# Side-chain changes in a minibinder against a cyclic nucleotide-binding domain protein

The target was a cyclic nucleotide-binding domain-containing protein from Alphaproteobacteria, or possibly one domain of it. Its site was a largely hydrophobic surface formed by helices and neighbouring strands, bordered by charged and polar side chains.

Target sequence: MLLSQNLENQNTNSIYLKSNATKLYRKNSIIYKQGDKIEFVYIILNGEVESIFKKNKKLKENIILKKGSPLGLMDLILNRDYSKTMLTKKTSVLALIKKNYFLHFLKPFSCEAILLKSLAIDIDNQKKNLWS

The starting design was an 86-residue minibinder that met the target with two helices.

Starting sequence: DDDEEEEEEEEEEAEEIIKEYPRFKKRIVRRVNRFIAASRRASRASGSAAERKRAERRLRLLMAIIMLLLPEYQAFVENAIKKRAQ

Backbone model:
Amino acid sequence: MLLSQNLENQNTNSIYLKSNATKLYRKNSIIYKQGDKIEFVYIILNGEVESIFKKNKKLKENIILKKGSPLGLMDLILNRDYSKTMLTKKTSVLALIKKNYFLHFLKPFSCEAILLKSLAIDIDNQKKNLWS
Amino acid sequence: DDDEEEEEEEEEEAEEIIKEYPRFKKRIVRRVNRFIAASRRASRASGSAAERKRAERRLRLLMAIIMLLLPEYQAFVENAIKKRAQ
Repeated sequence: MLLSQNLENQNTNSIYLKSNATKLYRKNSIIYKQGDKIEFVYIILNGEVESIFKKNKKLKENIILKKGSPLGLMDLILNRDYSKTMLTKKTSVLALIKKNYFLHFLKPFSCEAILLKSLAIDIDNQKKNLWS
Repeated sequence: DDDEEEEEEEEEEAEEIIKEYPRFKKRIVRRVNRFIAASRRASRASGSAAERKRAERRLRLLMAIIMLLLPEYQAFVENAIKKRAQ
């Protein structure tokens, strides 16, 4: 069995099970704002969230994220504040995962953390190229 | 004609974006698979059973995190294509 097939078939819910925390957000609720310090990584269990990026007062990016999508995970890996504002577009249920669940894994000297940071940088750069 | 040339350039950009995501995803998956294989070889060669179990838990977490990142990136690509079509 190819390792790539196992990677593609992995269930994203495994990280959620470690947190046990969930929260209901009503339509048009702000989960967090661009620039806020990270406290949680969120996973959308149900509903719809708009990811909004503004630069110099202008909307530069907006994306609709649905069930299974993480919020804030890239920012945590890249050791930065939340880079987007997250606004629910309808009633949504999110899993909350405290950042500490990831920090032991993301220590700067682990090979896994170095790989993840490299991949996140590559993804972040590709997003900039695609949305320009 | 300027309008026709500009429209053709936008179509070419959209096609390139559609092709880039599968190529980028393949590179990421290949790189991760090589890392996992190397980690498992090292763990098997030098680790106790407890150390191999801890190493495997770390690899599973790595894979779970990557499985979260790739669908988010795919959603980003899909939204970027839709925006260009507007």

Each trial altered the best design so far and was compared with it. All structures and effects on binding described here came from computational prediction, not from laboratory measurement.

## 1. Leu69 to Met and Phe76 to Asn

Changing Leu69 to Met and Phe76 to Asn, both in the binder's second helix, made predicted affinity much lower. Met69 left target Leu73 but reached Leu119, Ala120 and Ile123. Phe76 had lain against target Glu61, Ile63, Lys127, Leu130 and Trp131, whereas the small, polar Asn kept only Lys127. Losing the ring was a plausible cause, though the changes were not separated.

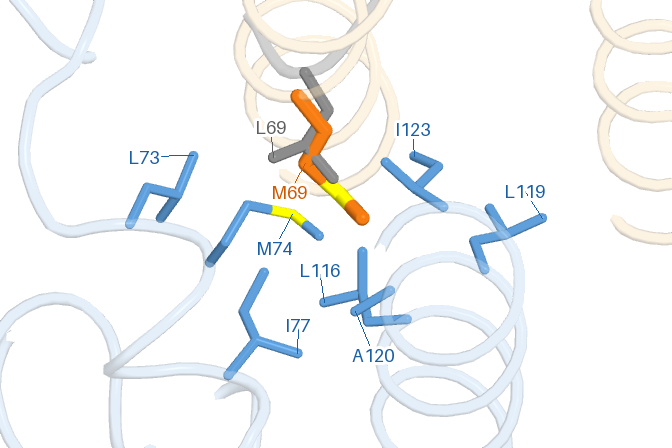
Leu69 to Met, with the old side chain in gray, the new in orange, and target residues including Leu73, Met74 and Ile123 in blue. The close-ups each come from a single predicted structure, whose polar contacts are dashed; some don't hold up in repeat predictions, and the text doesn't count them.

## 2. Arg34 to Glu

With Arg34 changed to Glu in its first helix, the binder was predicted to bind far worse. Neither side chain made lasting contact with the target, so direct contacts did not explain this. Elsewhere, binder Asn79 and Arg84 lost their hydrogen bonds to the target backbone.

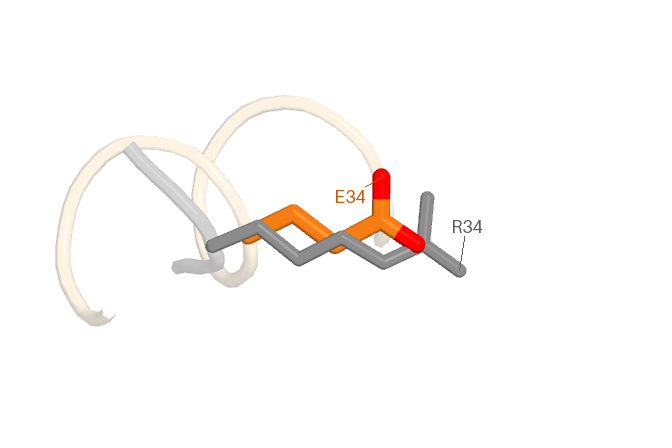
Arg34 to Glu, with no target residue near enough to be drawn.

## 3. Leu62 to Val and Phe76 to Asn

Pairing Leu62 to Val with Phe76 to Asn in the second helix caused the modelled interface to deteriorate sharply. Binder Leu62 had rested against target Phe105, Leu115 and Leu116. Both changes removed hydrophobic bulk, but the variant could not be placed reliably on the target, leaving its new contacts unknown.

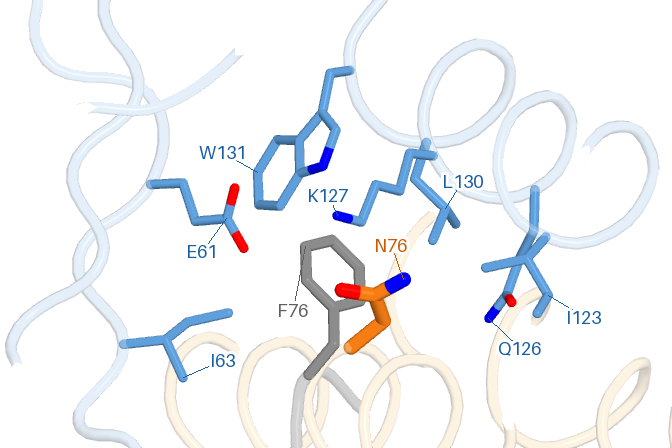
Phe76 to Asn, with target Glu61, Ile63, Lys127, Leu130 and Trp131.

## 4. Phe24 to Asn

Predicted affinity was lower after Phe24 was changed to Asn in the first helix. The ring had covered target Asp122, Ile123 and Gln126, while Asn only formed a hydrogen bond to Gln126. That bond apparently did not repay the lost packing.

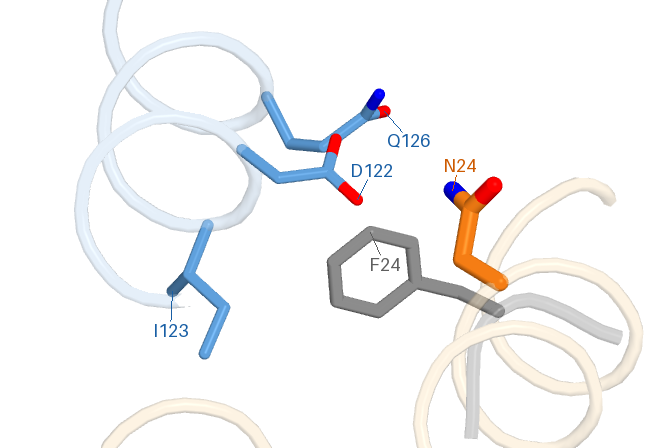
Phe24 to Asn, with target Asp122, Ile123 and Gln126.

## 5. Leu62 to Val

On its own, Leu62 to Val gave a design predicted to bind much worse. Val kept target Leu116 and met Glu112, but no longer reached Phe105 or Leu115. This hydrophobic patch probably needed the length of Leu, which also suits a helix better than the beta-branched Val.

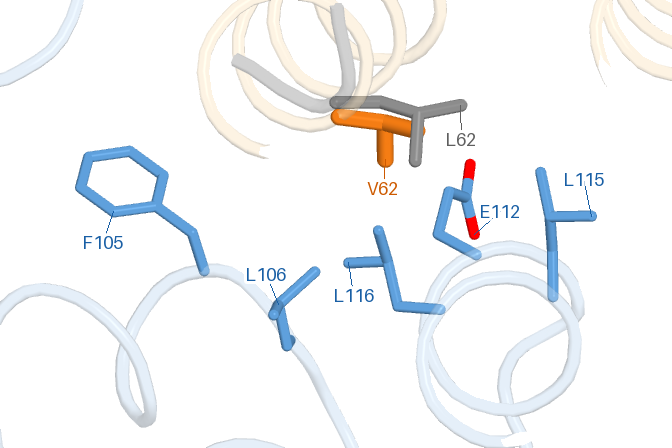
Leu62 to Val, with target Phe105, Glu112, Leu115 and Leu116.

## 6. Leu69 to Met and Glu72 to Asp

When Leu69 to Met was combined with Glu72 to Asp in the second helix, the modelled interface deteriorated markedly. Met retained target Leu73, Met74 and Ile77 and added Leu119, Ala120 and Ile123. The shorter Asp preserved the salt bridge to target Lys127 but lost Pro70. Either change could have been responsible, and wider contact was evidently no guarantee of a better fit.

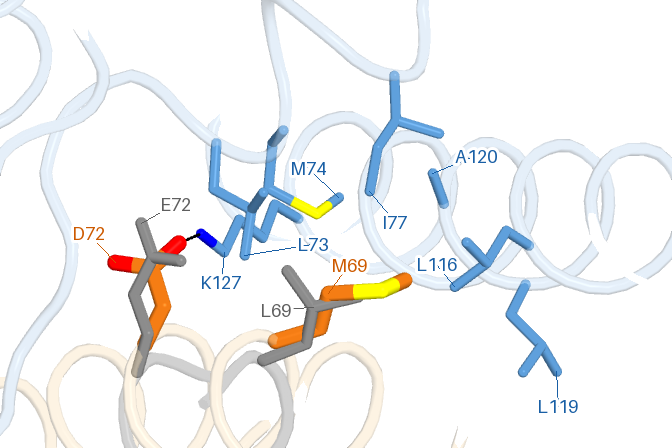
Leu69 to Met and Glu72 to Asp, with target Leu73, Met74, Ile77 and Lys127.

## 7. Glu20 to Arg

Glu20 to Arg, in the first helix, left predicted affinity far lower. Glu had only grazed target Gln126 and Leu130, whereas Arg hydrogen-bonded to the former and leaned on the latter. These gains did not explain the result, although contacts also shifted elsewhere, with binder Glu72 moving from target Pro70 to Met74.

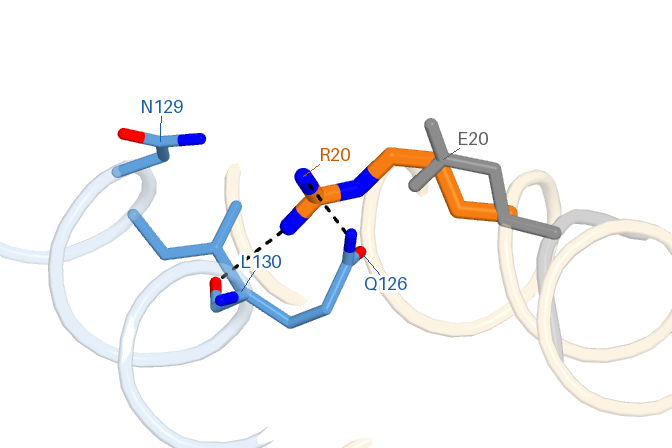
Glu20 to Arg, with target Gln126, Asn129 and Leu130.

## 8. Met67 to Ala

Trimming Met67 to Ala in the second helix made the modelled interface deteriorate substantially. Met had lain against Leu7 and Gln10 near the target's N terminus, while Ala merely brushed target Leu7 and Asn13. A methyl group was probably too short to support that segment.

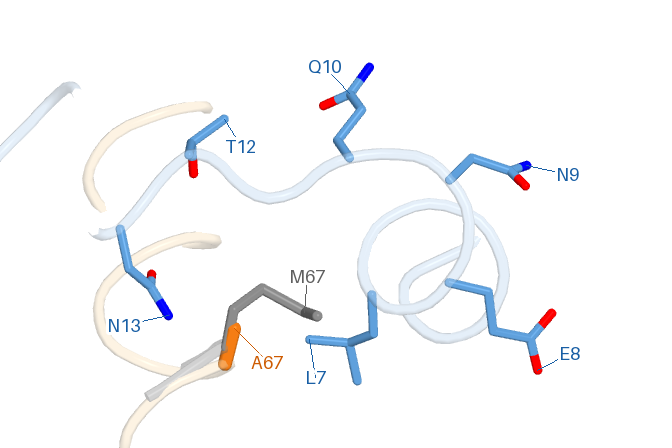
Met67 to Ala, with target Leu7, Gln10 and Asn13.

## 9. Phe76 to Ile

The design carrying Phe76 to Ile was predicted to bind far worse. Ile kept target Lys127 and met Ile123 and Gln126, but gave up Glu61, Ile63, Leu130 and Trp131. Hydrophobicity alone seemed insufficient, suggesting that a flat ring better spanned the gap between the target's strand and helix.

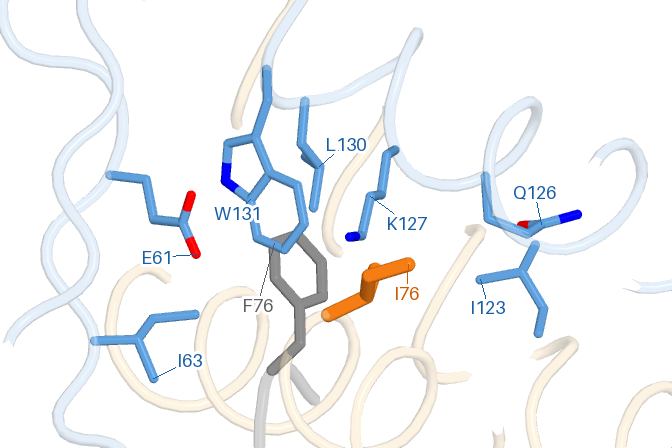
Phe76 to Ile, with target Glu61, Ile63, Ile123, Lys127 and Trp131.

## 10. Leu61 to Ile and Leu68 to Met

Together, Leu61 to Ile and Leu68 to Met in the second helix gave much lower predicted affinity. Both positions lost target Ile15, although Ile61 still met target Phe105 and Met68 still met target Ile43, Pro70 and Leu73. As both stayed hydrophobic, shape probably mattered at one or both.

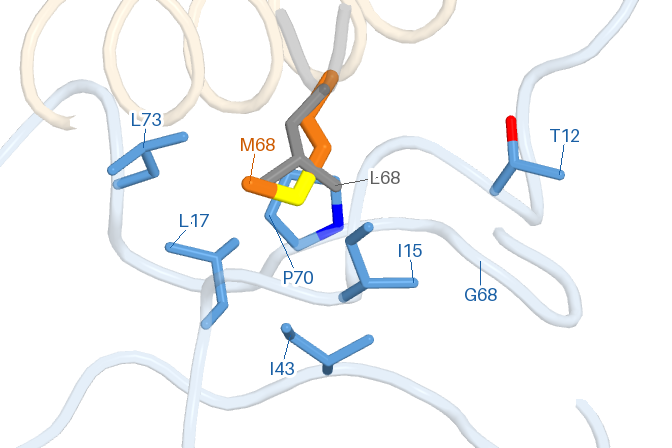
Leu68 to Met, with target Ile15, Ile43, Pro70 and Leu73.

## 11. Ala80 to Ile

After Ala80 was changed to Ile near the end of the second helix, the modelled interface deteriorated. Ala had sat against target Trp131, and Ile met Leu130 instead. Binder Asn79 and Arg84 lost their hydrogen bonds to the target backbone, perhaps through crowding, though the distant change in trial 2 had done the same.

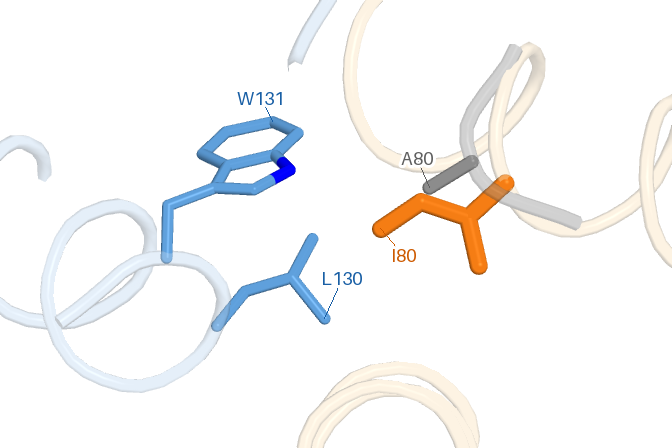
Ala80 to Ile, with target Leu130 and Trp131.

## 12. Leu61 to Ile and Phe76 to Asn

A variant combining Leu61 to Ile with Phe76 to Asn was predicted to bind much worse. Ile61 again lost target Ile15, and Asn76 again held only target Lys127. Reduced packing was a likely reason, but neither change was tested alone. The starting design remained the best design so far.

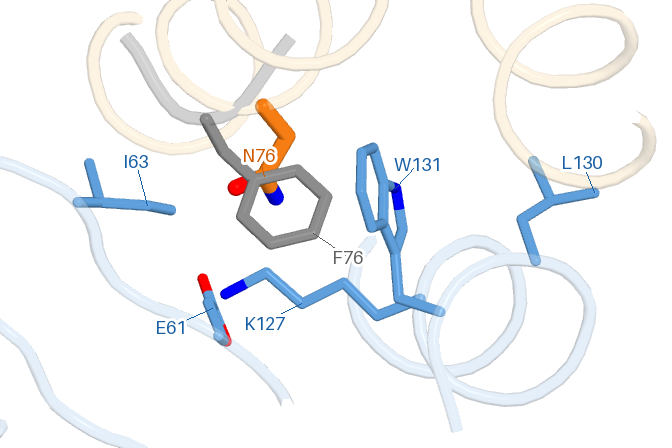
Phe76 to Asn, with target Glu61, Ile63, Lys127, Leu130 and Trp131.

## 13. Arg31 to Lys

Changing Arg31 to Lys in the first helix made predicted affinity far lower. Like Arg, Lys touched target Leu115 and Leu119, hydrogen-bonded to Ser118 and formed a salt bridge with Asp122. These unchanged partners offered no explanation, though the broad guanidinium group of Arg may have bridged the polar pair with better geometry.

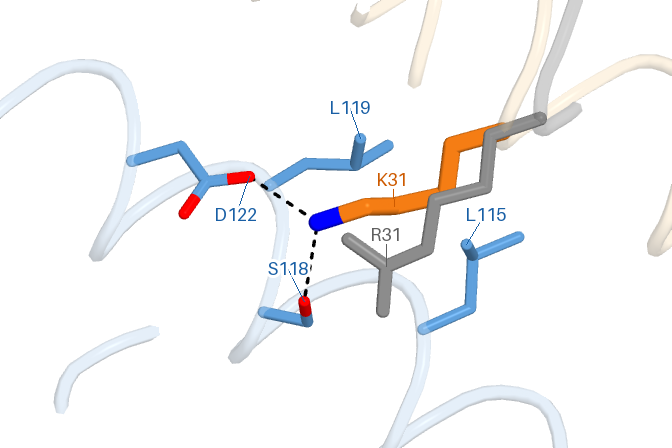
Arg31 to Lys, with target Leu115, Ser118, Leu119 and Asp122.

## 14. Ile66 to Val and Pro71 to Ala

With Ile66 changed to Val and Pro71 to Ala in the second helix, the modelled interface improved. Ile66 had pressed against target Leu116 and Leu119, which Val only skimmed. Pro71 had lacked a stable partner, and Ala lightly touched target Gly68. Removing a proline may have steadied the helix by restoring a backbone hydrogen bond, but neither change was isolated. Both were carried forward.

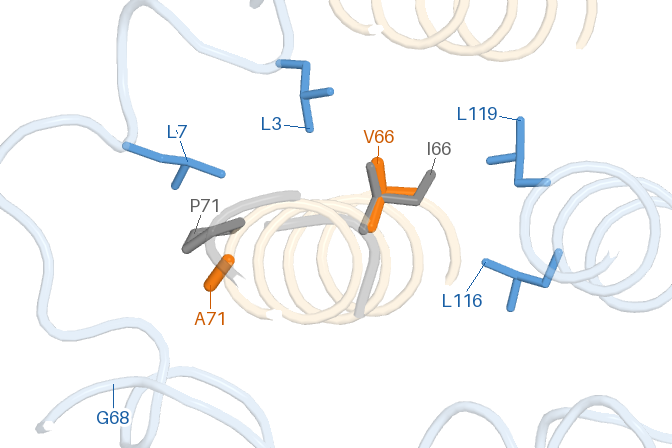
Ile66 to Val and Pro71 to Ala, with target Leu3, Gly68, Leu116 and Leu119.

## 15. Ala64 to Trp and Tyr73 to Gln

Adding Ala64 to Trp and Tyr73 to Gln in the second helix left predicted affinity about the same. Position 64 exchanged target Ile15 for Ile43 and Phe102. Position 73 traded packing against target Ile123 and Gln126 for a hydrogen bond to Gln126. The effects may have cancelled or both been small, and neither change was kept.

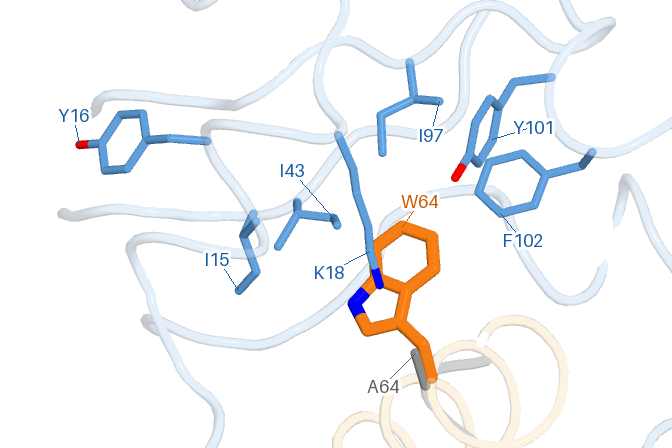
Ala64 to Trp, with target Ile15, Ile43 and Phe102.

## 16. Met63 to Phe and Tyr73 to Phe

With Met63 to Phe and Tyr73 to Phe in the second helix, the binder was predicted to bind worse. Position 63 moved from target Leu3 to Ser4 and Leu7, and binder Val32 and Asn33 also lost target Leu3. Phe73 kept target Ile123 and Gln126 and added Lys127. Either the disturbed target N terminus or the missing Tyr hydroxyl could have contributed.

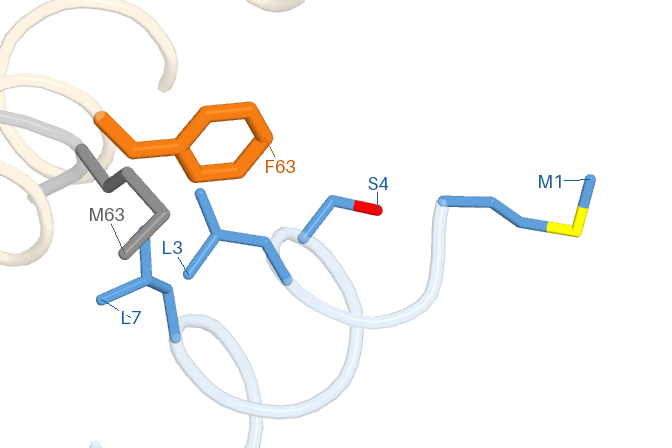
Met63 to Phe, with target Met1, Leu3, Ser4 and Leu7.

## 17. Ile17 to Val

Ile17 to Val, in the first helix, left the modelled interface essentially unchanged. Both side chains touched target Leu130, so the extra carbon of Ile appeared dispensable. The change was not retained.

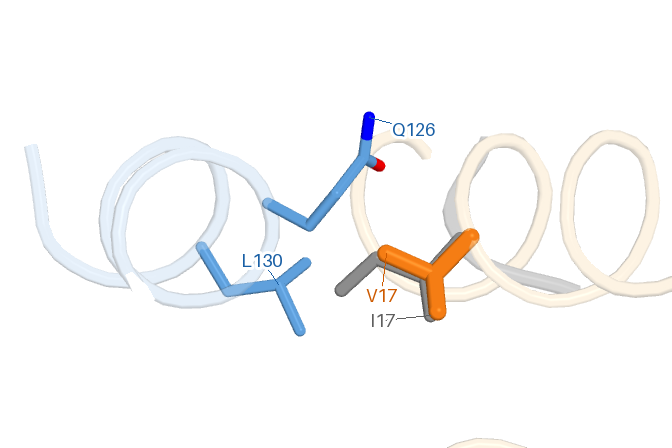
Ile17 to Val, with target Gln126 and Leu130.

## 18. Phe76 to His

Changing Phe76 to His gave higher predicted affinity. In the best design so far, Phe had contacted only target Lys127 and Leu130. His lay against target Ile63, Lys127 and Trp131 and hydrogen-bonded to Glu61. Unlike Asn or Ile, it offered both a flat ring and a hydrogen-bond donor, which probably suited this partly polar site. The change was carried forward.

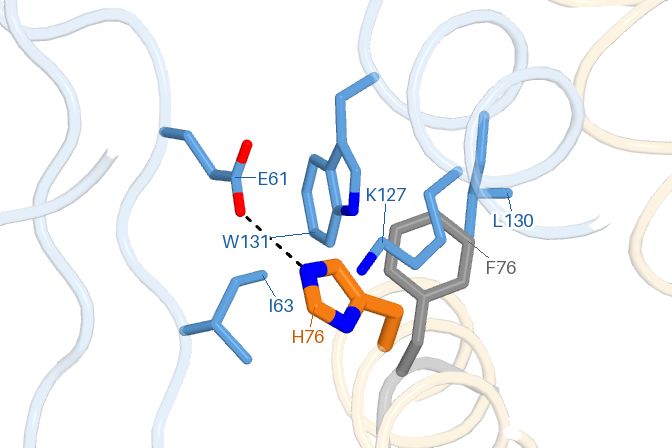
Phe76 to His, with target Glu61, Ile63, Lys127, Leu130 and Trp131.

## 19. Asn79 to Arg

After Asn79 was changed to Arg in the second helix, the design was predicted to bind about equally well. Both residues rested on target Ile63 and Trp131. Arg replaced a hydrogen bond to the backbone of target Ile64 with bonds to the backbone and side chain of target Asn62. The exchange seemed even and was not adopted.

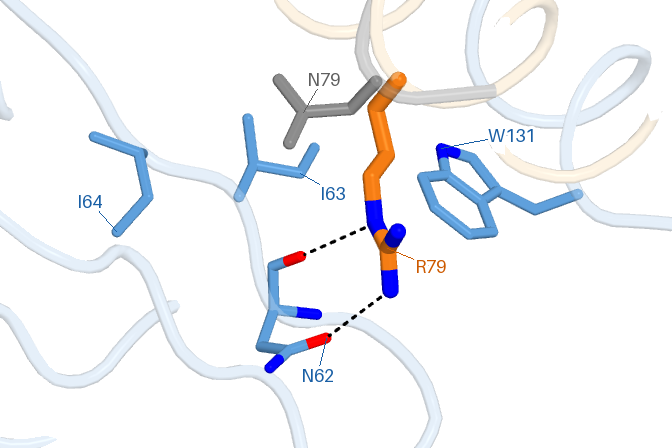
Asn79 to Arg, with target Asn62, Ile63, Ile64 and Trp131.

## The final design and what the target favored

The best design overall came from trial 18. It carried Ile66 to Val, Pro71 to Ala and Phe76 to His, and was predicted to bind better than the starting design, with a confidently modelled interface.

Final sequence: DDDEEEEEEEEEEAEEIIKEYPRFKKRIVRRVNRFIAASRRASRASGSAAERKRAERRLRLLMAIVMLLLAEYQAHVENAIKKRAQ

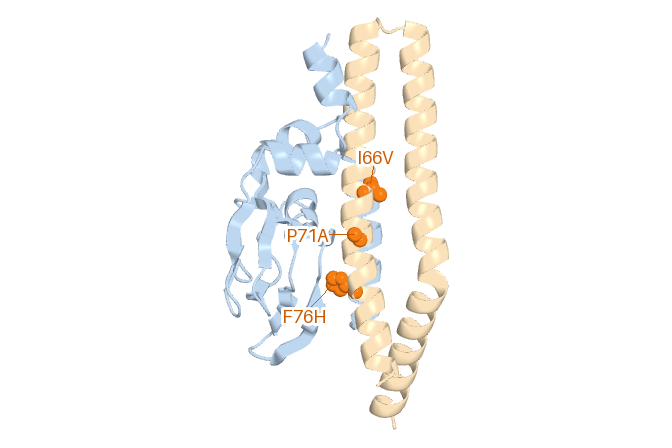
The whole final complex, with the target in pale blue, the binder in pale orange and side chains that differ from the start as orange spheres.

The predictions favored an aliphatic face on the binder's second helix. Binder Leu61, Leu62, Ile65, Leu68 and Leu69 covered the target's hydrophobic surface around Leu73, Met74, Ile77, Phe102 and Phe105. Salt bridges flanked this face, joining binder Arg58 to target Glu112 and binder Glu72 to target Lys127. On the first helix, the predictions preferred an aromatic Phe over Asn at position 24, and Arg over Lys at position 31, opposite target Ser118 and Asp122.

At binder position 76 they favored a ring, best of all one able to hydrogen-bond to target Glu61. They also preferred a small Ala at position 80, and Val66 with Ala71 as a pair. Val at 17 and Arg at 79 were tolerated without benefit.

The predictions argued against shortening binder Leu62 or Met67, removing the ring at 24 or 76, and reversing the charge at 20 or 34, even though those charged residues had little or no contact with the target. Paired changes that put Ile at 61 or Met at 68 or 69 also fared poorly in the models, making Leu the safer choice across the hydrophobic face.